Antibody variants against the ribosomal processing cysteine protease Prp from Anaerococcus

Target sequence: MINVDLLIKEGRTVGYEIRGHADFAEHGTDIVCSAVTILAYTCINTLDKYVTDVDFIDDGDILKLKTCENSKEVDVVFDYFETGIQTLLGNYSDYVKLNYKET

Starting antibody Fv, numbered sequentially along each chain: VH: EVQLVESGGGLVQPGRSLRLSCTASGFRFRVYAMDWVRQAPGKGLEWVAEIDNKAKGYHTEYAESVKGRFTISRDDSKSIVYLQMNSLRTEDTALYYCTRQPLSDDDDDGIKAMGVWGKGTTVTVSS VL: DIQMTQSPSSVSASVGDRVTITCRASQSISNNLNWYQQKPGKAPKLLIYKASSLHSGVPSRFSGSGSGTDFTLTISSLQPEDFASYFCQQSYSYPFTFGGGTKVEME

All structures and binding effects here are predictions from computer-built interfaces, not measurements.

1. Heavy-chain D108A removes a CDR-H3 carboxylate that forms a salt bridge with target Lys97. The predicted effect on binding is neutral, and the starting design remains the parent sequence. Ala108 makes no lasting target contact, so the original charge pair probably contributes little.

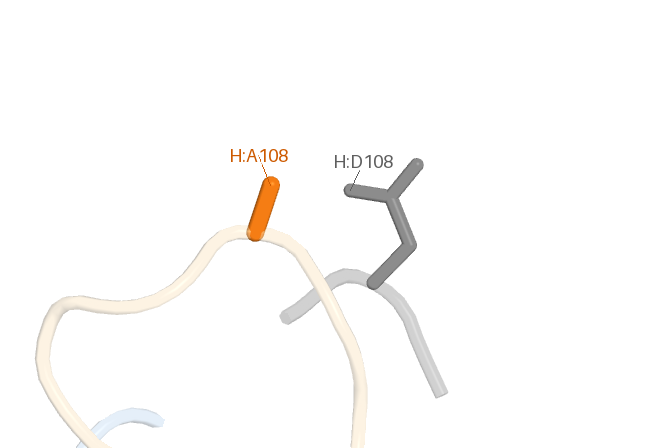
Heavy-chain D108A, old binder laid onto the new pose, with the old side chain gray and the new orange; target residues, blue in close-ups, are too distant to draw here. Here and below, any dashes link polar atoms that lie close in one sampled model; the text counts only contacts that most of the models share.

2. Heavy-chain L103D puts a charge in place of the CDR-H3 leucine that rests against target Ile8, Tyr100 and Glu102. Predicted affinity goes down sharply, and the edit is dropped. The complex has no reliable pose. Ile8 and Tyr100 offer a largely nonpolar strand surface, where a carboxylate would likely shed water without compensation.

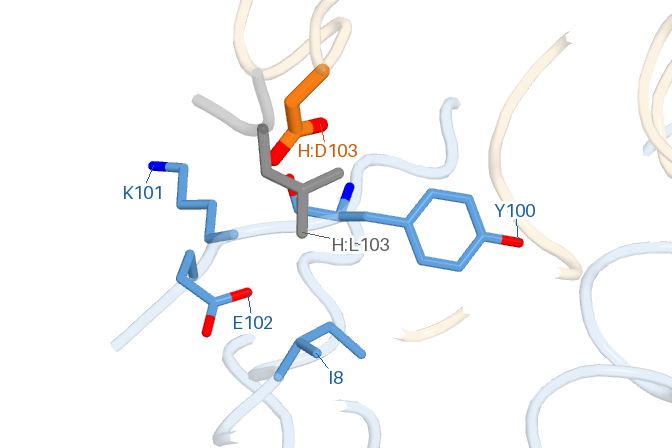
Heavy-chain L103D with target Ile8, Tyr100, Lys101 and Glu102.

3. Heavy-chain L103F+D109G makes that leucine aromatic and removes an aspartate with no steady target partner. The result is much weaker predicted binding, and neither edit is kept. The antibody's placement becomes uncertain. Phenylalanine may be the wrong shape despite being hydrophobic, or glycine may loosen the loop.

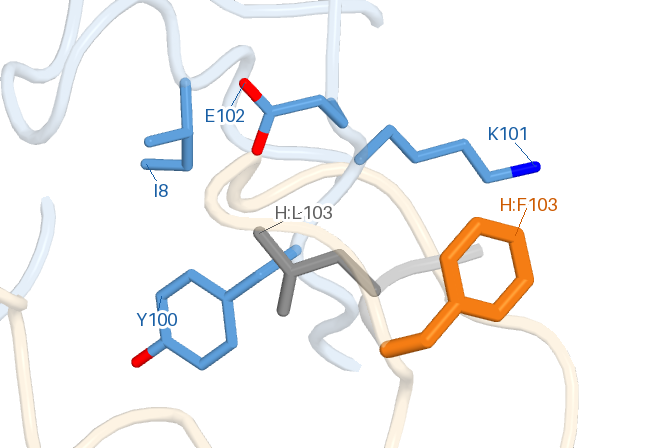
Heavy-chain L103F, laid onto the earlier design's pose, with target Ile8, Tyr100, Lys101 and Glu102.

4. Heavy-chain L103T+S104T changes the same leucine and its neighbor, whose backbone hydrogen-bonds to that of target Glu102. Computed affinity is far down, so the parent sequence stands. No dependable pose emerges. Threonine may cover the nonpolar patch poorly, and consecutive beta-branched residues could disturb the backbone pairing.

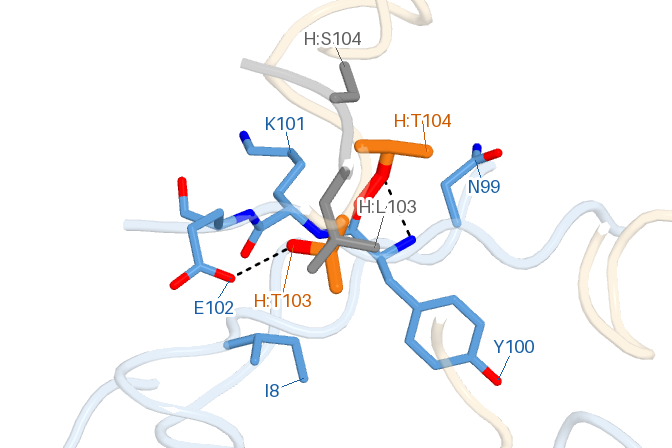
Heavy-chain L103T+S104T with target Ile8 and Asn99 through Glu102.

5. Heavy-chain R28K+G110D replaces a CDR-H1 arginine that hydrogen-bonds to target Thr13 and forms salt bridges with Asp79 and Glu82, plus a CDR-H3 glycine without steady contacts. The predicted verdict is favorable, and this becomes the parent sequence. Lys28 keeps only the Thr13 bond, while Asp110 finds no partner. The contacts do not explain the gain, and neither edit can be credited alone.

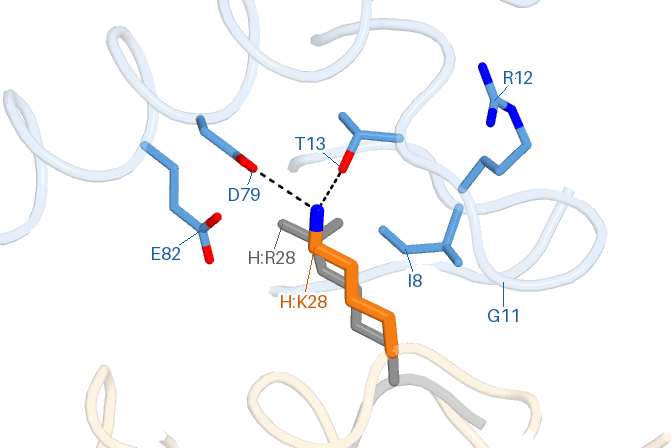
Heavy-chain R28K with target Gly11, Thr13, Asp79, Glu82 and neighbors.

6. Heavy-chain R30H replaces the other CDR-H1 arginine paired with target Asp79 and Glu82. Predicted affinity goes up, and the edit is carried forward. His30 both hydrogen-bonds to Glu82 and lies against it. A compact polar ring may fit this helical surface better than a long, flexible cation.

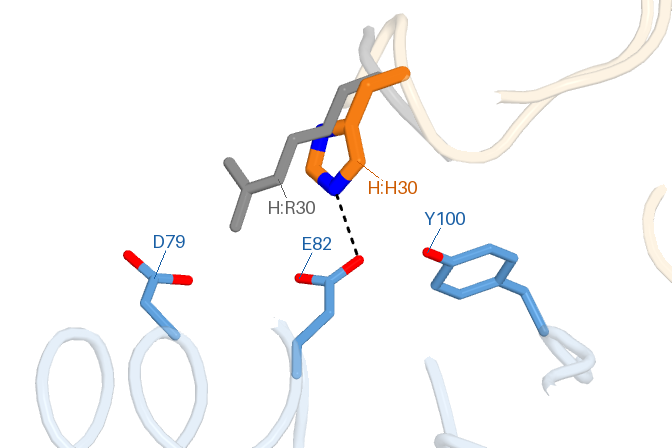
Heavy-chain R30H with target Asp79, Glu82 and Tyr100.

7. Heavy-chain K56N+D105T changes a CDR-H2 lysine hydrogen-bonded to target Asn99 and a CDR-H3 aspartate grazing target Lys101. The pair produces tighter predicted binding and joins the parent sequence. Asn56 has no steady contact, and Thr105 just brushes target Lys101 and Glu102. Lys101 switches its salt bridge from heavy-chain Asp108 to Asp106 and loses contact with heavy-chain Leu103, while heavy-chain Asn53 eases off target Tyr100. The rearranged charge pairing may help, though the edits' contributions cannot be separated.

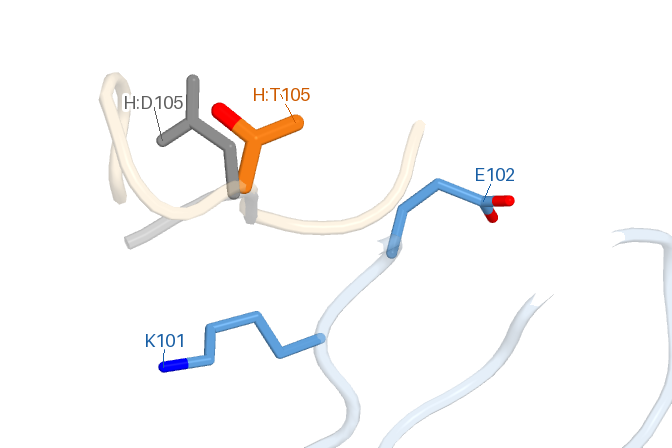
Heavy-chain D105T with target Lys101 and Glu102.

8. Heavy-chain H30R+T105S exchanges the histidine on target Glu82 and trims the threonine near target Lys101 and Glu102. Computed affinity is down, and both edits are discarded. Arg30 regains its bridges to target Asp79 and Glu82, Ser105 skims Glu102, and heavy-chain Lys28 picks up a hydrogen bond to target Thr13. This fits a preference for histidine despite arginine's salt bridges, although serine may contribute.

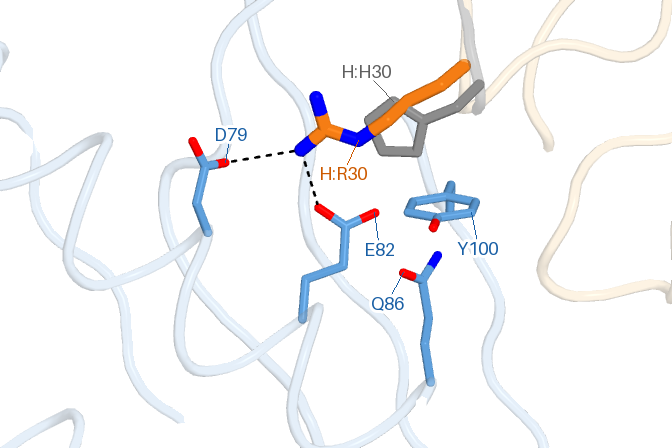
Heavy-chain H30R with target Asp79, Glu82, Gln86 and Tyr100.

9. Heavy-chain K54T+A55W alters CDR-H2 residues lying against target Gln86 and Leu98, respectively. The predicted verdict is strongly unfavorable, leaving the parent sequence unchanged. Thr54 loses contact, Trp55 leans on target Gln86 and Leu89, and heavy-chain Lys28 gains a salt bridge to target Glu82. The indole may be too large for alanine's place, though losing the lysine could also matter.

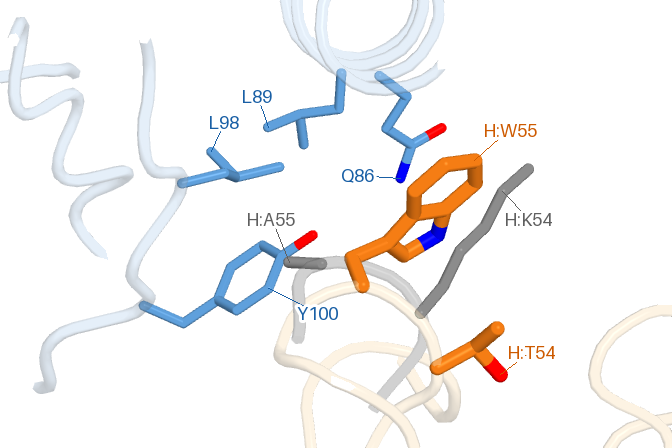
Heavy-chain K54T+A55W with target Gln86, Leu89, Leu98 and Tyr100.

10. Heavy-chain Y32F takes the hydroxyl off a CDR-H1 tyrosine that only just reaches target Glu102. Predicted affinity stays about the same, and tyrosine is retained. Phe32 has no persistent contact, suggesting that the hydroxyl's glancing interaction is dispensable.

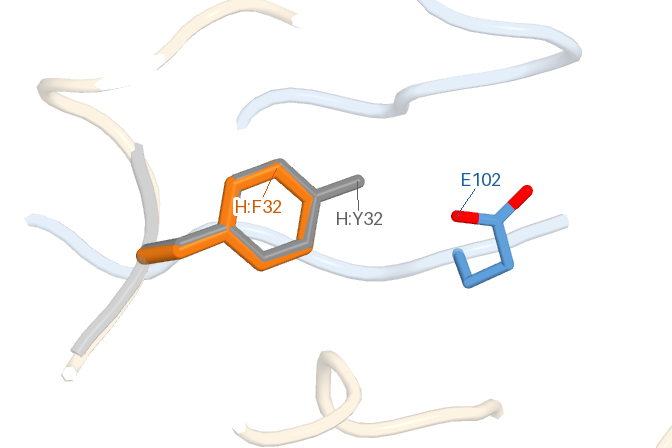
Heavy-chain Y32F with target Glu102.

11. Heavy-chain H30R+A55Y replaces the histidine on target Glu82 and the alanine on target Leu98. Modelled binding is much weaker, and the variant is set aside. Its pose is too uncertain for reading contacts. Losing histidine's fit and adding bulk at position 55 could both hurt.

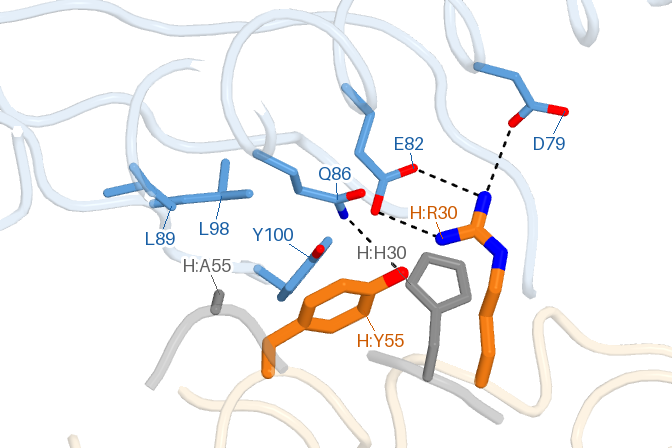
Heavy-chain H30R+A55Y with target Asp79, Glu82, Gln86, Leu89, Leu98 and Tyr100.

12. Heavy-chain S104D adds a charge to the residue paired with the backbone of target Glu102. Computed affinity is essentially flat, so serine stays. Asp104 makes the same hydrogen bond, and the swap is probably tolerated because that bond uses only main-chain atoms.

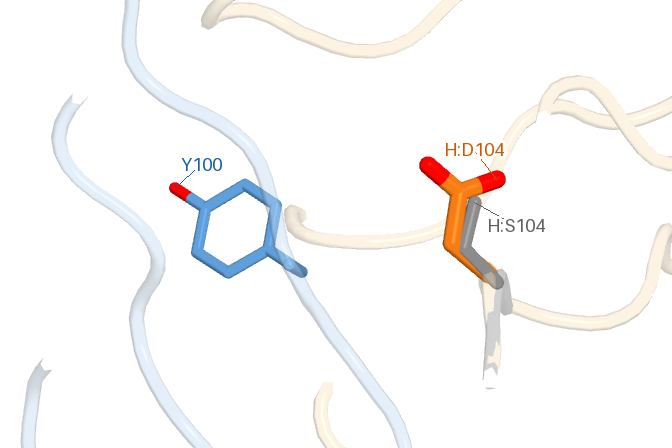
Heavy-chain S104D with target Tyr100.

13. Heavy-chain A55Y, now alone, enlarges the alanine against target Leu98. The binding prediction is strongly unfavorable, and alanine stays. Tyr55 hydrogen-bonds to target Gln86 and contacts Gln86, Leu89, Leu98 and Tyr100. Elsewhere, heavy-chain Lys28 gains bonds to target Thr13 and Glu82, but heavy-chain His30 loses its packing against Glu82, and heavy-chain Asp106 approaches the like charge of target Glu17. The ring seems to win its contacts by shifting the rest of the interface.

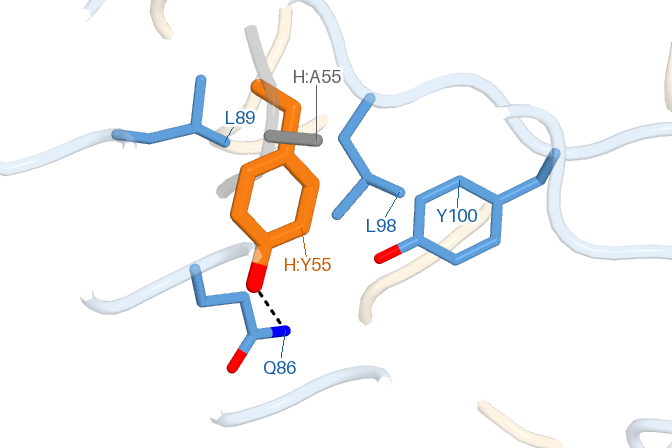
Heavy-chain A55Y with target Gln86, Leu89, Leu98 and Tyr100.

14. Heavy-chain K28N+L103F changes the lysine, which now touches target Gly11 and pairs with Asp79, and the leucine on target Ile8, Tyr100 and Glu102. Predicted affinity falls steeply, and neither edit is kept. No trustworthy pose results. Both Phe103 variants fare badly, suggesting a shape mismatch, but neither isolates that edit.

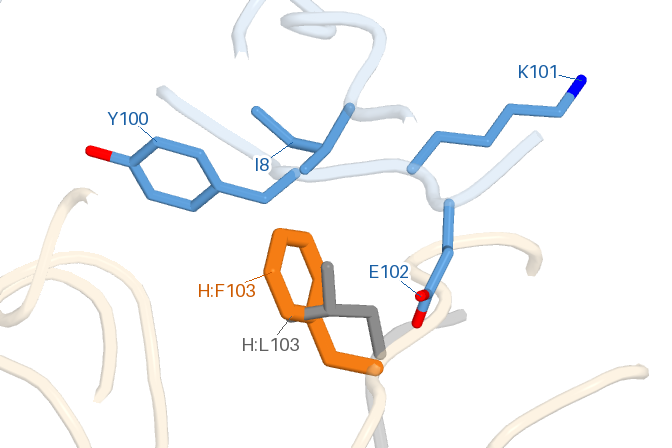
Heavy-chain L103F with target Ile8, Tyr100, Lys101 and Glu102.

15. Heavy-chain K54F+N56S replaces the lysine against target Gln86 and an asparagine without a steady partner. The pair leaves predicted binding about unaltered and is not adopted. Phe54 still rests on Gln86, and Ser56 stays free. Position 54 may need enough side chain to reach the helix more than it needs a charge.

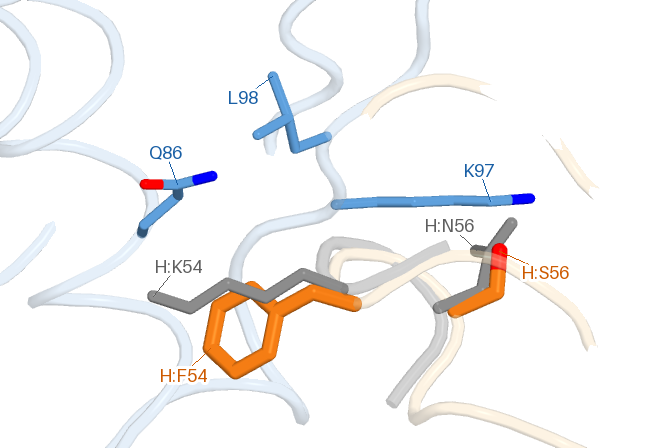
Heavy-chain K54F+N56S with target Gln86, Lys97 and Leu98.

16. Light-chain H55Q changes a CDR-L2 histidine with no lasting target contact. Computed affinity is roughly level, and the parent sequence stands. Gln55 likewise finds no partner, as expected for a position outside the interface.

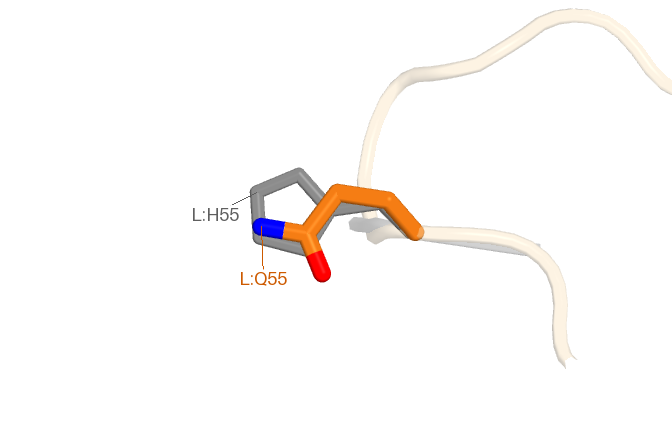
Light-chain H55Q, with no target residue near enough to draw.

17. Heavy-chain N53K+L103R puts positive charges in place of an asparagine grazing target Tyr100 and the leucine on target Ile8, Tyr100 and Glu102. The predicted verdict is heavily unfavorable, and both are dropped. The antibody cannot be placed reliably. Arginine probably suits the nonpolar patch as poorly as aspartate, although Lys53 may add to the loss.

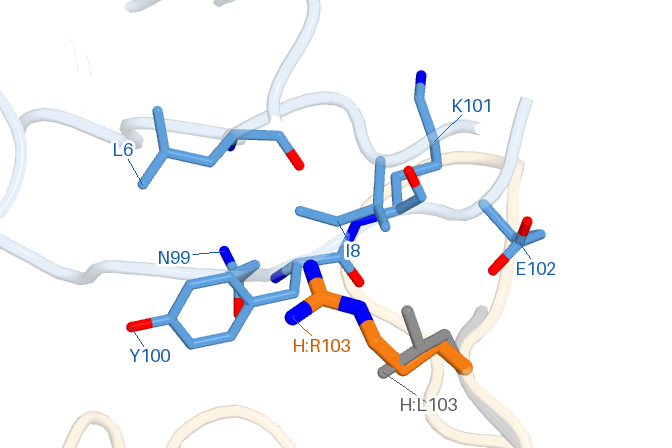
Heavy-chain L103R, laid onto the earlier design's pose, with target Leu6, Ile8 and Asn99 through Glu102.

18. Heavy-chain A55Y+S104D changes the alanine on target Leu98 and the serine paired with target Glu102. Predicted affinity drops a long way, and the variant is not kept. Asp104 preserves the backbone bond, while Tyr55 hydrogen-bonds to target Gln86 and presses against it and Tyr100. Heavy-chain Lys28 gains a salt bridge to target Glu82, and heavy-chain Asp106 loses its bridge to target Lys101. Given the two single-edit results, tyrosine is the likely cause.

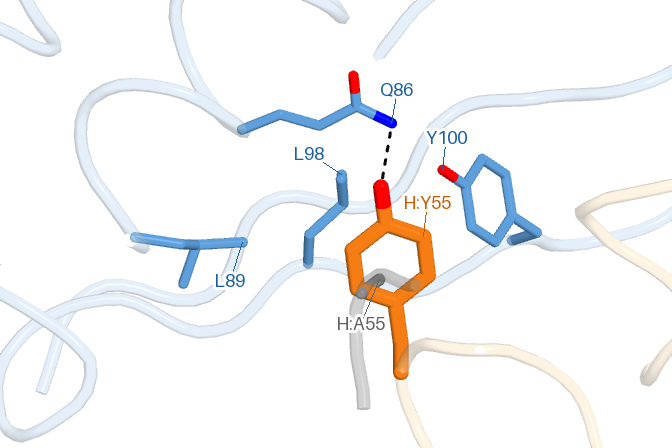
Heavy-chain A55Y with target Gln86, Leu89, Leu98 and Tyr100.

The best design overall is variant 7, carrying heavy-chain R28K+R30H+K56N+D105T+G110D. Its predicted binding is far better than the starting design's, and its interface is modelled with confidence.

Final sequence: VH: EVQLVESGGGLVQPGRSLRLSCTASGFKFHVYAMDWVRQAPGKGLEWVAEIDNKANGYHTEYAESVKGRFTISRDDSKSIVYLQMNSLRTEDTALYYCTRQPLSTDDDDDIKAMGVWGKGTTVTVSS VL: DIQMTQSPSSVSASVGDRVTITCRASQSISNNLNWYQQKPGKAPKLLIYKASSLHSGVPSRFSGSGSGTDFTLTISSLQPEDFASYFCQQSYSYPFTFGGGTKVEME

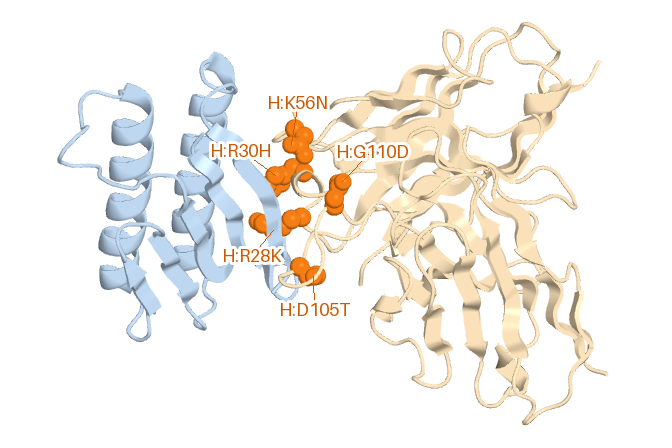
The final complex, with the target pale blue, the antibody pale orange and side chains that differ from the start as orange spheres.

Against this target, the predictions favor an interface carried by the three heavy-chain loops. The strongest preferences are for leucine at heavy-chain 103, against target Ile8, Tyr100 and Glu102, and for a small residue, alanine, at heavy-chain 55, against target Leu98. Heavy-chain Val31, never varied, adds nonpolar contact with Tyr100.

Along the target's helical surface, they favor heavy-chain histidine over arginine at 30, facing Glu82. Heavy-chain Lys28 pairs with target Asp79, and either lysine or phenylalanine at heavy-chain 54 reaches target Gln86. At the strand edge, heavy-chain 104 bonds to the backbone of target Glu102 as serine or aspartate, and heavy-chain Asp106 supplies a negative charge for target Lys101.

The predictions argue against large aromatics at heavy-chain 55 and charge at 103. Threonine and phenylalanine at 103 also look poor, though they appear only alongside other edits. Extra salt bridges or contacts do not by themselves improve predicted binding; preserving the fit at these two positions appears to matter more.